The starting design was a 122-residue nanobody, modelled against a phage portal protein from Lysinibacillus fusiformis, possibly just one domain of it.

Target sequence: MEDILTEIQKLVLGVLNAQKLTTIAYGTVISVSPLQVQVDQKLTLKEEQLMLSRAVMDYEVEMSVNSGAKQIYKIHNGLIQGDKVTLIRNHGGRQYLIIDKEVV

Starting nanobody: QVQLQESGGGLVQAGGSLRLSCAASGTFYSINIMGWYRQAPGKEREFVATISDLGTTDYADSVKGRFTISRDNAKNTVYLQMNSLKPEDTAVYYCAVSYSWSDMRNGLARYWGQGTQVTVSS

Predicted structure:
Amino acid sequence: MEDILTEIQKLVLGVLNAQKLTTIAYGTVISVSPLQVQVDQKLTLKEEQLMLSRAVMDYEVEMSVNSGAKQIYKIHNGLIQGDKVTLIRNHGGRQYLIIDKEVV
Amino acid sequence: QVQLQESGGGLVQAGGSLRLSCAASGTFYSINIMGWYRQAPGKEREFVATISDLGTTDYADSVKGRFTISRDNAKNTVYLQMNSLKPEDTAVYYCAVSYSWSDMRNGLARYWGQGTQVTVSS
């Protein structure tokens, strides 16, 4: 029999993997309406599993330039098909937060 | 996730006014882009108005000058004040949320409400 320490280590790793701890994932946007992100050949995340950060949305900011008057600017960071994204999987693996995208 | 509940629909005489409300729940933060669409029987759903979290608005040409969109960020609630109503405004009005300006204009919203009926009689 393998030593008891090795068997305990295997059991602990199995339990940890089954819990789907928080981790970083990477994927590609394959559709935007509905939103779908492919993480690997066997895993495509659907719209209800995805949360978005401001880094991957369109939004407005109020800014001034060179001590000038404040103006509203539109930021066009919304996802498009083909975007490569970084995600955080929550504990349990039911939800993924898209935290950023690569600029193409 | 985000849940949208419309209210304020009903029956009104032509030339009258209604105010629609849509409360968003299921999110801690303000929603970037909220808006209204409508769908008359036998027609495609059409864009009505949109508003950003900073208050920037956009309107369909057919409602400019008659409808006013506004929002209360503390309540995550968007409003549509509809004045000078015409029988052509009769439709189911849908609240919507999007994270893209172009998606919102093109009828591609992330979350939709269940709709509220507005009927304008002659």

Every structure and every effect on binding described here was predicted by computation, not measured. Residues are numbered sequentially along each chain, without an antibody numbering scheme.

In CDR3, the nanobody's Tyr99 lay against the target's Leu52 and Met57 and made a backbone-to-backbone hydrogen bond with its Asp58. Trp101 covered the target's Asp58, Tyr59, Glu60 and Lys74, Leu108 rested on its Ser33, and Arg110 formed a salt bridge with its Glu47. In CDR2, Ser52, Leu54 and Thr56 gathered around the target's Glu60, while Asp53 paired with its Arg54. Asn32 of CDR1 and Gln1 of the framework added hydrogen bonds. This design was the first template, meaning the best design so far, on which each variant was built and against which it was judged.

Mutating aspartate 53 to tryptophan weakened predicted binding. The aspartate had formed a salt bridge with the target's Arg54, and with a large neutral ring in its place the nanobody could not be positioned reliably. Lost charge pairing or added bulk could have been responsible.

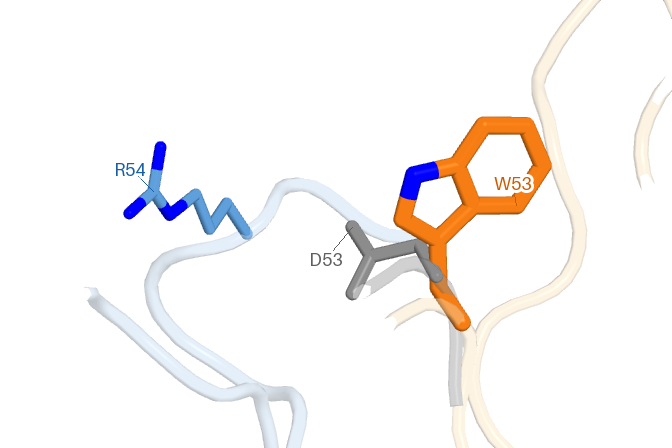
Aspartate 53 to tryptophan near the target's Arg54, with the old side chain gray, the new one orange and target residues blue. Only one of the repeated predictions is pictured each time, with dashes for its possible hydrogen bonds; a bond that most other predictions lack is treated as absent in the text.

Leucine 54 to asparagine, together with tryptophan 101 to arginine, came out behind in the prediction. The leucine had touched the target's Glu60 and Val61, and the tryptophan had spread across Asp58 to Glu60 and Lys74. No dependable complex emerged. Both mutations gave up nonpolar surface, a plausible cost, but their effects could not be separated.

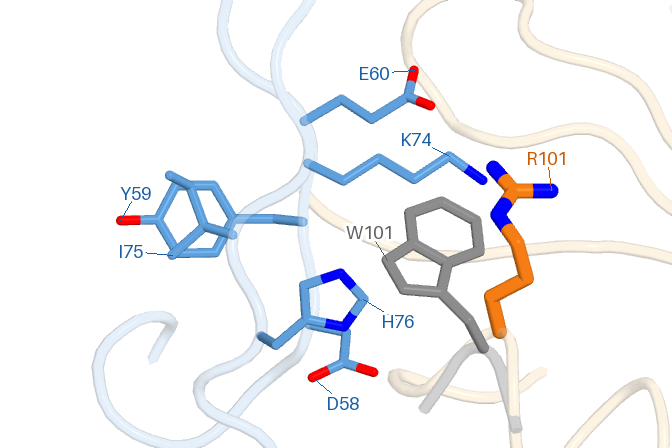
Tryptophan 101 to arginine, laid onto the earlier pose, with the target's Asp58, Tyr59, Glu60 and Lys74.

Leucine 108 to threonine was predicted to be tolerated. The shorter threonine only grazed the target's Ser33, where the leucine had rested, suggesting that this side-chain contact contributed little. The template was kept.

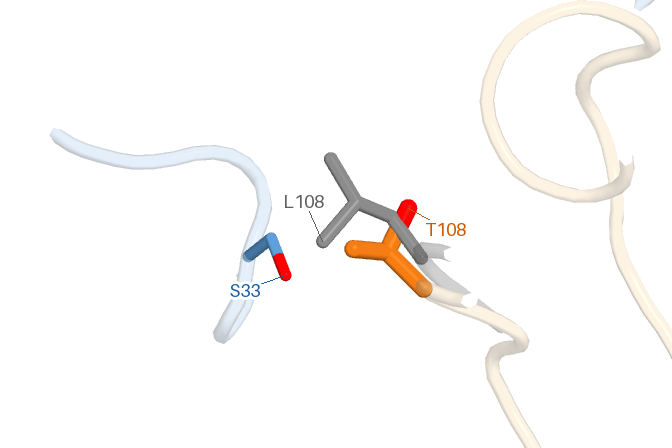
Leucine 108 to threonine beside the target's Ser33.

A variant combining leucine 54 to serine with leucine 108 to tyrosine was expected to hurt binding, and its placement was uncertain. Serine offered far less surface to the target's Glu60 and Val61, while tyrosine brought a bulky ring to the position beside its Ser33. Either could have mattered.

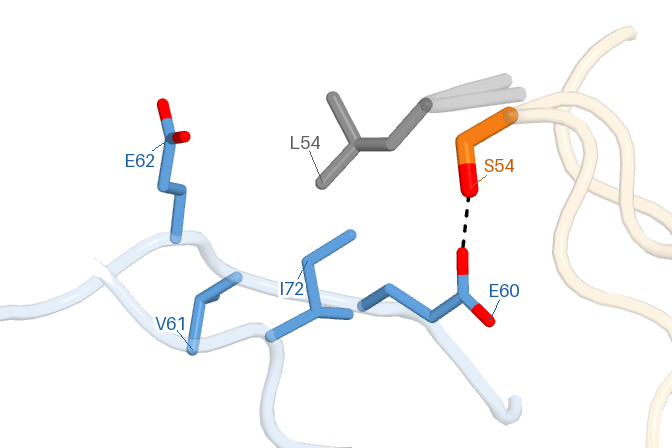
Leucine 54 to serine with the target's Glu60, Val61, Glu62 and Ile72.

With leucine 54 to lysine, serine 100 to aspartate and leucine 108 to isoleucine, predicted binding was weaker. The model settled on no clear arrangement, so there was no evidence that the lysine paired with the target's Glu60. The serine had only brushed the target's Asp58, but an aspartate there might have been repelled by it.

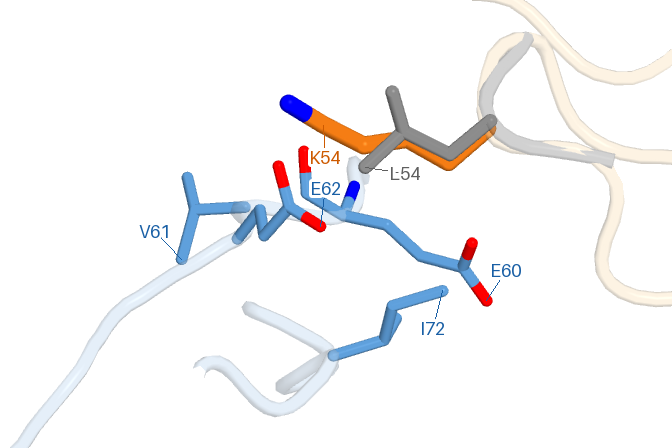
Leucine 54 to lysine, laid onto the earlier pose, among the target's Glu60, Val61, Glu62 and Ile72.

Changing both leucine 54 to arginine and tyrosine 99 to arginine was predicted to be damaging. The tyrosine had lain against the target's Leu52 and Met57, nonpolar side chains poorly suited to hosting a charge, and the leucine's contact with Val61 was nonpolar too. Without a trustworthy pose, neither mutation could be singled out.

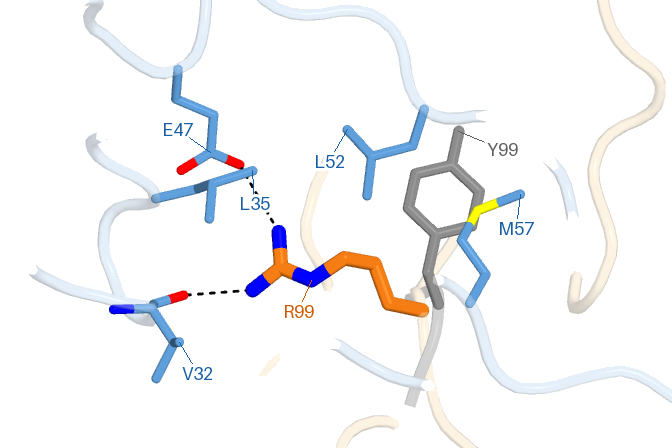
Tyrosine 99 to arginine with the target's Val32, Leu35, Glu47, Leu52 and Met57.

Leucine 54 to valine with serine 100 to leucine fell behind the template in the prediction, leaving the docking unresolved. Valine kept the nonpolar character but had less reach toward the target's Glu60 and Val61. The new leucine might also have crowded the target's Asp58, which the serine had hardly met.

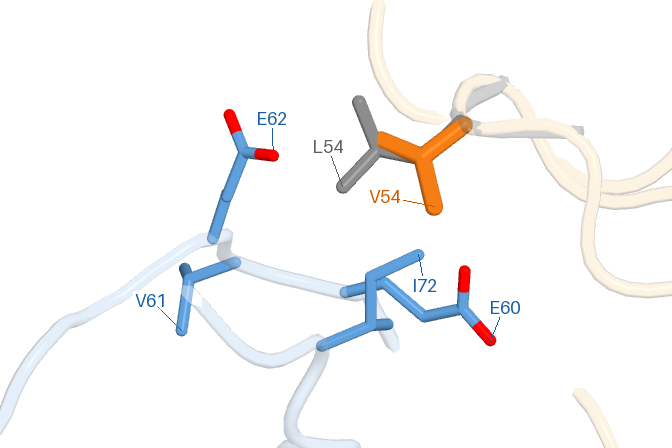
Leucine 54 to valine, laid onto the earlier pose, near the target's Glu60, Val61, Glu62 and Ile72.

Aspartate 103 to asparagine came out ahead in the prediction. The aspartate had held no lasting contact, whereas the asparagine hydrogen-bonded to the backbone of the target's Leu79. An amide can donate a hydrogen bond and a carboxylate cannot, which may explain the new contact.

Elsewhere, the nanobody's Tyr29 reached the target's Met57 and Leu52 backbone, and Ile31 met its Arg54. The hydrogen bonds from Gln1 to the target's Glu48 backbone and from Asn32 to its Asp58 backbone were lost, as was Ser52's close fit against Glu60. This variant became the template.

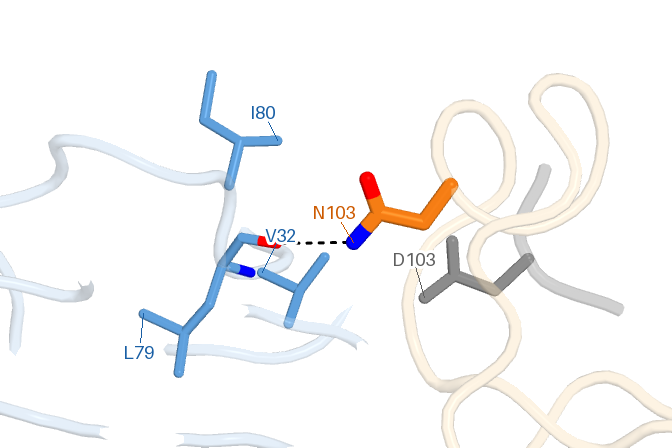
Aspartate 103 to asparagine with the target's Val32, Leu79 and Ile80.

Asparagine 32 to phenylalanine made predicted binding much weaker, and no credible complex was found. The asparagine had no persistent target contact in this template, so lost contacts did not explain the result. The ring may have been too large for its surroundings.

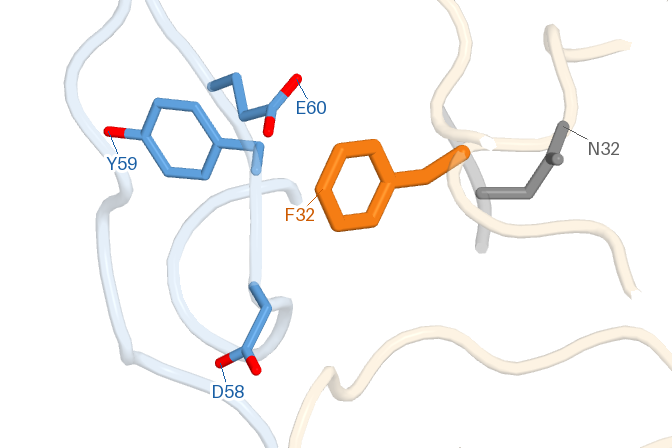
Asparagine 32 to phenylalanine near the target's Asp58, Tyr59 and Glu60.

Aspartate 53 to asparagine plus threonine 56 to serine left predicted binding about the same. In this template the aspartate sat close to the like-charged Glu60 of the target, and asparagine removed that charge without finding a regular partner. Serine kept the threonine's hydrogen bond to Glu60, and the nanobody's Arg110 gained one to the target's Leu50 backbone. The template stayed as it was.

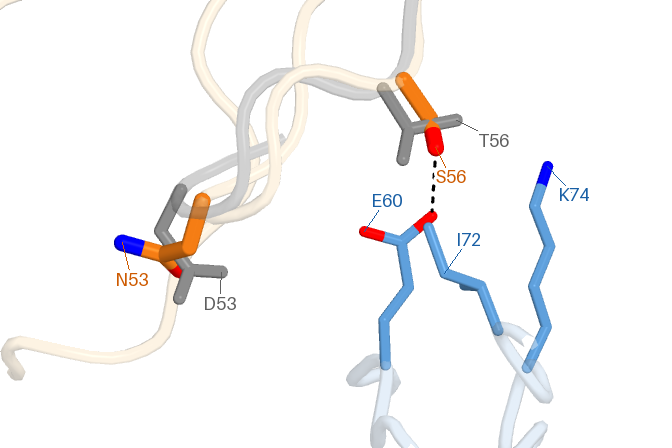
Threonine 56 to serine and aspartate 53 to asparagine with the target's Glu60, Ile72 and Lys74.

Aspartate 53 to asparagine and threonine 56 to serine, now joined by asparagine 103 to leucine, gave much stronger predicted binding. The leucine exchanged the hydrogen bond to the target's Leu79 for nonpolar contact with its Val32, and the pose shifted. Asn53 now lay against the target's Glu60 and bonded to its backbone, while Ser56 retained its own bond to Glu60.

The nanobody's Asn32 recovered its bond to the target's Asp58 backbone, Ser52 and Leu54 closed onto Glu60 and Val61 respectively, and Tyr29 let go of Leu52 and Met57. Since the CDR2 pair alone had been neutral, Leu103 made the difference in this background, though it may have needed the other two. All three were carried into the new template.

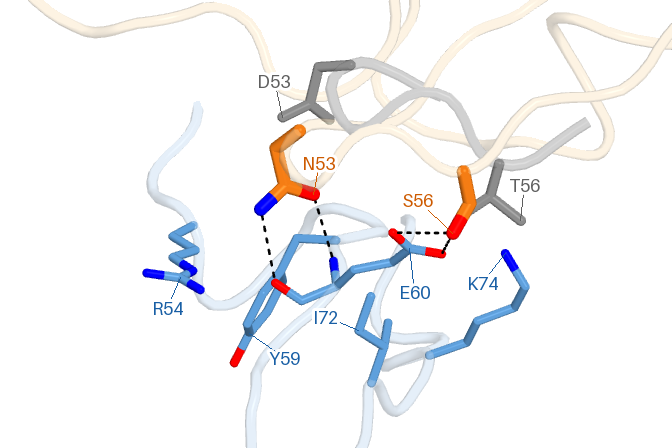
Threonine 56 to serine and aspartate 53 to asparagine with the target's Arg54, Tyr59, Glu60, Ile72 and Lys74.

Leucine 54 to isoleucine with tyrosine 99 to phenylalanine was predicted to be severely damaging, and no well-defined pose remained. The leucine had fitted against the target's Glu60, Val61 and Ile72. The tyrosine had sat among its Leu35, Leu52, Met57 and Leu79 and hydrogen-bonded to its Val32 backbone. Isoleucine branches closer to the backbone and phenylalanine lacks the hydroxyl, so either conservative change could have spoiled a precise fit.

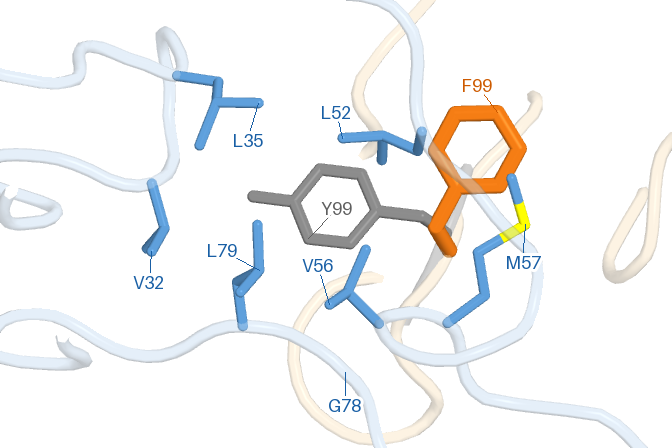
Tyrosine 99 to phenylalanine among the target's Val32, Leu35, Leu52, Met57 and Leu79.

Leucine 108 to lysine made no appreciable difference to predicted binding. Lysine leaned on the target's Ser33 as leucine had, probably through its hydrocarbon stem. It was not retained.

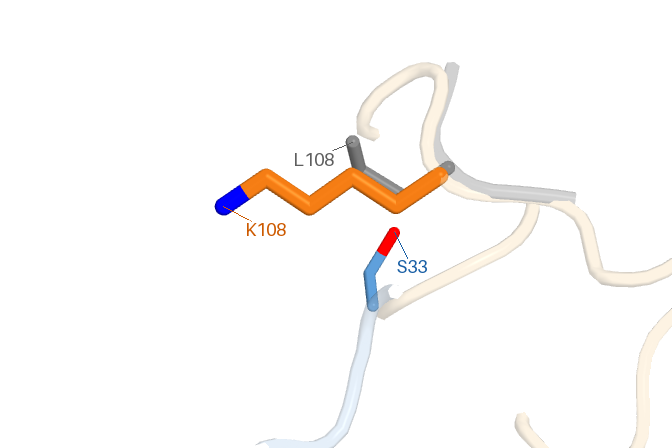
Leucine 108 to lysine beside the target's Ser33.

Serine 30 to asparagine, asparagine 32 to phenylalanine and leucine 108 to lysine were together expected to hurt. Position 30 stayed out of regular contact, and Lys108 still met the target's Ser33. Phe32 touched the target's Met57 but gave up the hydrogen bond to its Asp58 backbone. The phenylalanine was the likeliest cause, having been unfavorable alone on an earlier template, although the mutation at 30 was never tested separately.

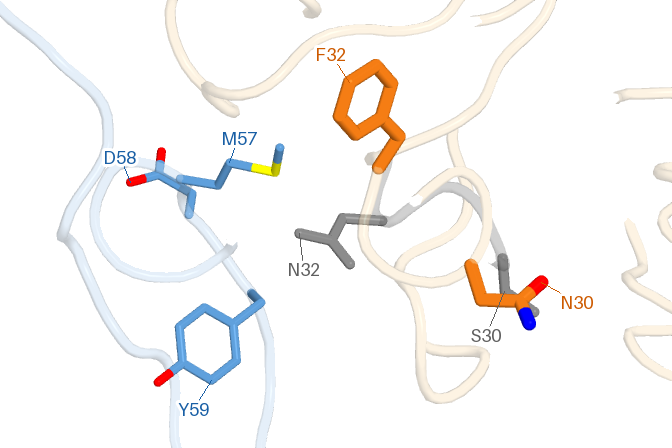
Asparagine 32 to phenylalanine and serine 30 to asparagine with the target's Met57, Asp58 and Tyr59.

Tyrosine 99 to leucine came out far behind in the prediction. Leucine kept the backbone pairing with the target's Asp58 and touched its Leu52, Gly78 and Leu79, but lost Leu35, Met57 and the hydrogen bond to Val32. The nanobody's Arg110 also lost its bond to the target's Glu47 backbone, and new contacts from Ser100 to Asp58 and Arg110 to Leu52 did not compensate. The pocket apparently needed more than nonpolar character, probably the tyrosine's ring, its hydroxyl or both.

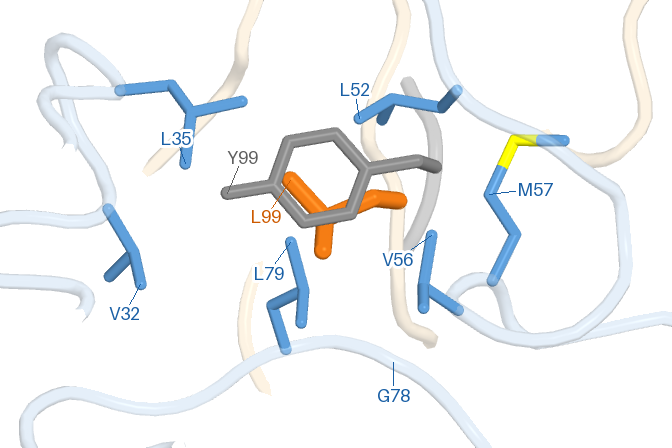
Tyrosine 99 to leucine among the target's Val32, Leu35, Leu52, Met57 and Leu79.

Predicted binding was weaker after mutating glycine 55 to proline. Both residues only skimmed the target's Glu60, so contacts offered no explanation. Proline restricts the backbone and may have strained the CDR2 turn.

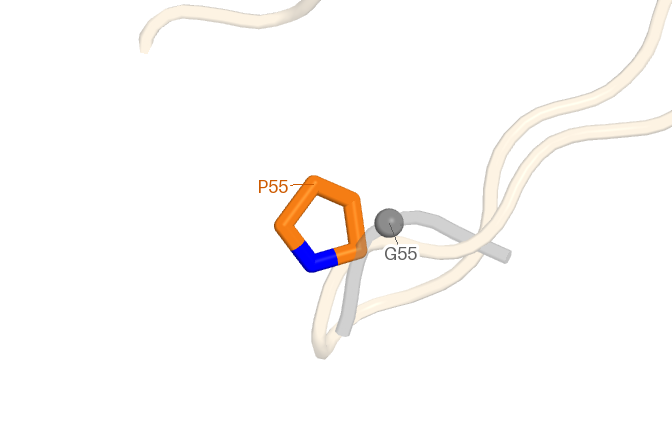
Glycine 55 to proline, with no target residue near enough to be drawn.

Tyrosine 29 to phenylalanine with serine 102 to aspartate was predicted to be advantageous. The tyrosine had lacked a stable contact, whereas phenylalanine settled against the target's Met51 and Leu97, a nonpolar patch suited to a plain ring. The serine had lightly touched the target's Asp58, and the aspartate found no consistent partner. The nanobody's Leu54 gained a backbone hydrogen bond to the target's Glu60, and Trp101 traded contact with Glu60 for Ile75. Phe29 offered the more visible explanation, but neither mutation was isolated, and both were kept.

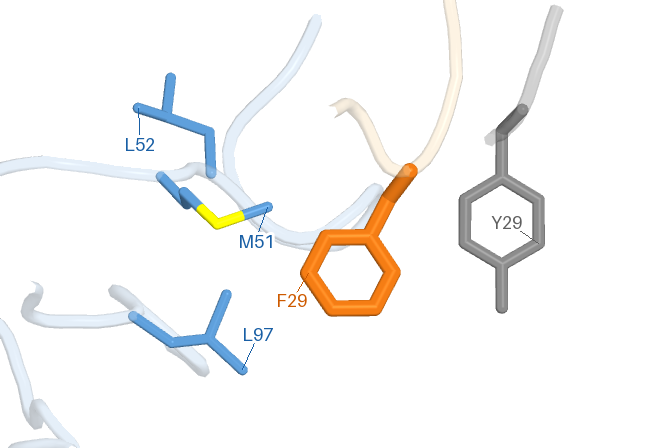
Tyrosine 29 to phenylalanine, with the old binder laid onto the new pose, near the target's Met51, Leu52 and Leu97.

That variant was the best design overall, with a confidently modelled interface and much stronger predicted binding than the start. It carried tyrosine 29 to phenylalanine, aspartate 53 to asparagine, threonine 56 to serine, serine 102 to aspartate and aspartate 103 to leucine.

Final nanobody: QVQLQESGGGLVQAGGSLRLSCAASGTFFSINIMGWYRQAPGKEREFVATISNLGSTDYADSVKGRFTISRDNAKNTVYLQMNSLKPEDTAVYYCAVSYSWDLMRNGLARYWGQGTQVTVSS

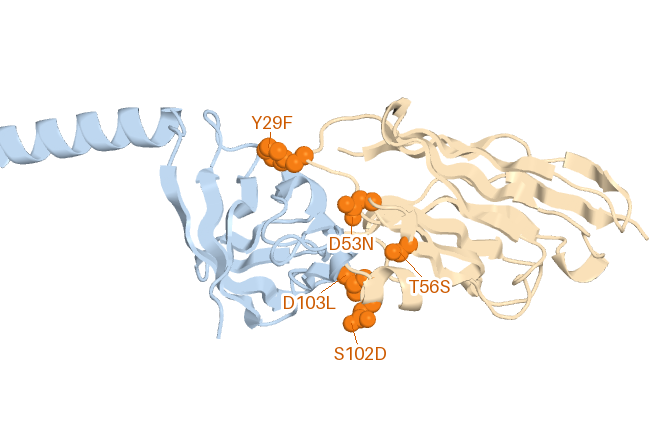
The final complex, with the target pale blue, the binder pale orange and side chains that differ from the start as orange spheres.

The predictions favored a binder that hydrogen-bonded along the target's Asp58 to Glu60 stretch and covered the nonpolar patches nearby. The best-supported anchor was tyrosine at binder position 99, filling the pocket of Leu35, Leu52, Met57 and Leu79 while bonding to the Val32 backbone. Leucine at 103 suited the target's Val32, and phenylalanine at 29 appeared to suit its Met51 and Leu97. Trp101 across the target's Asp58, Tyr59 and Lys74 to His76, and Arg110 paired with its Glu47, completed the CDR3 grip, though neither was tested alone.

Around the target's Glu60, the favored design used small neutral polar side chains at binder positions 52, 53 and 56, with leucine at 54. Every variant replacing that leucine fared worse in the predictions, although each carried another mutation too. Position 108 accepted threonine or lysine without gain. The predictions argued against bulky rings at 32 and 53, proline in place of Gly55, and giving up the tyrosine at 99.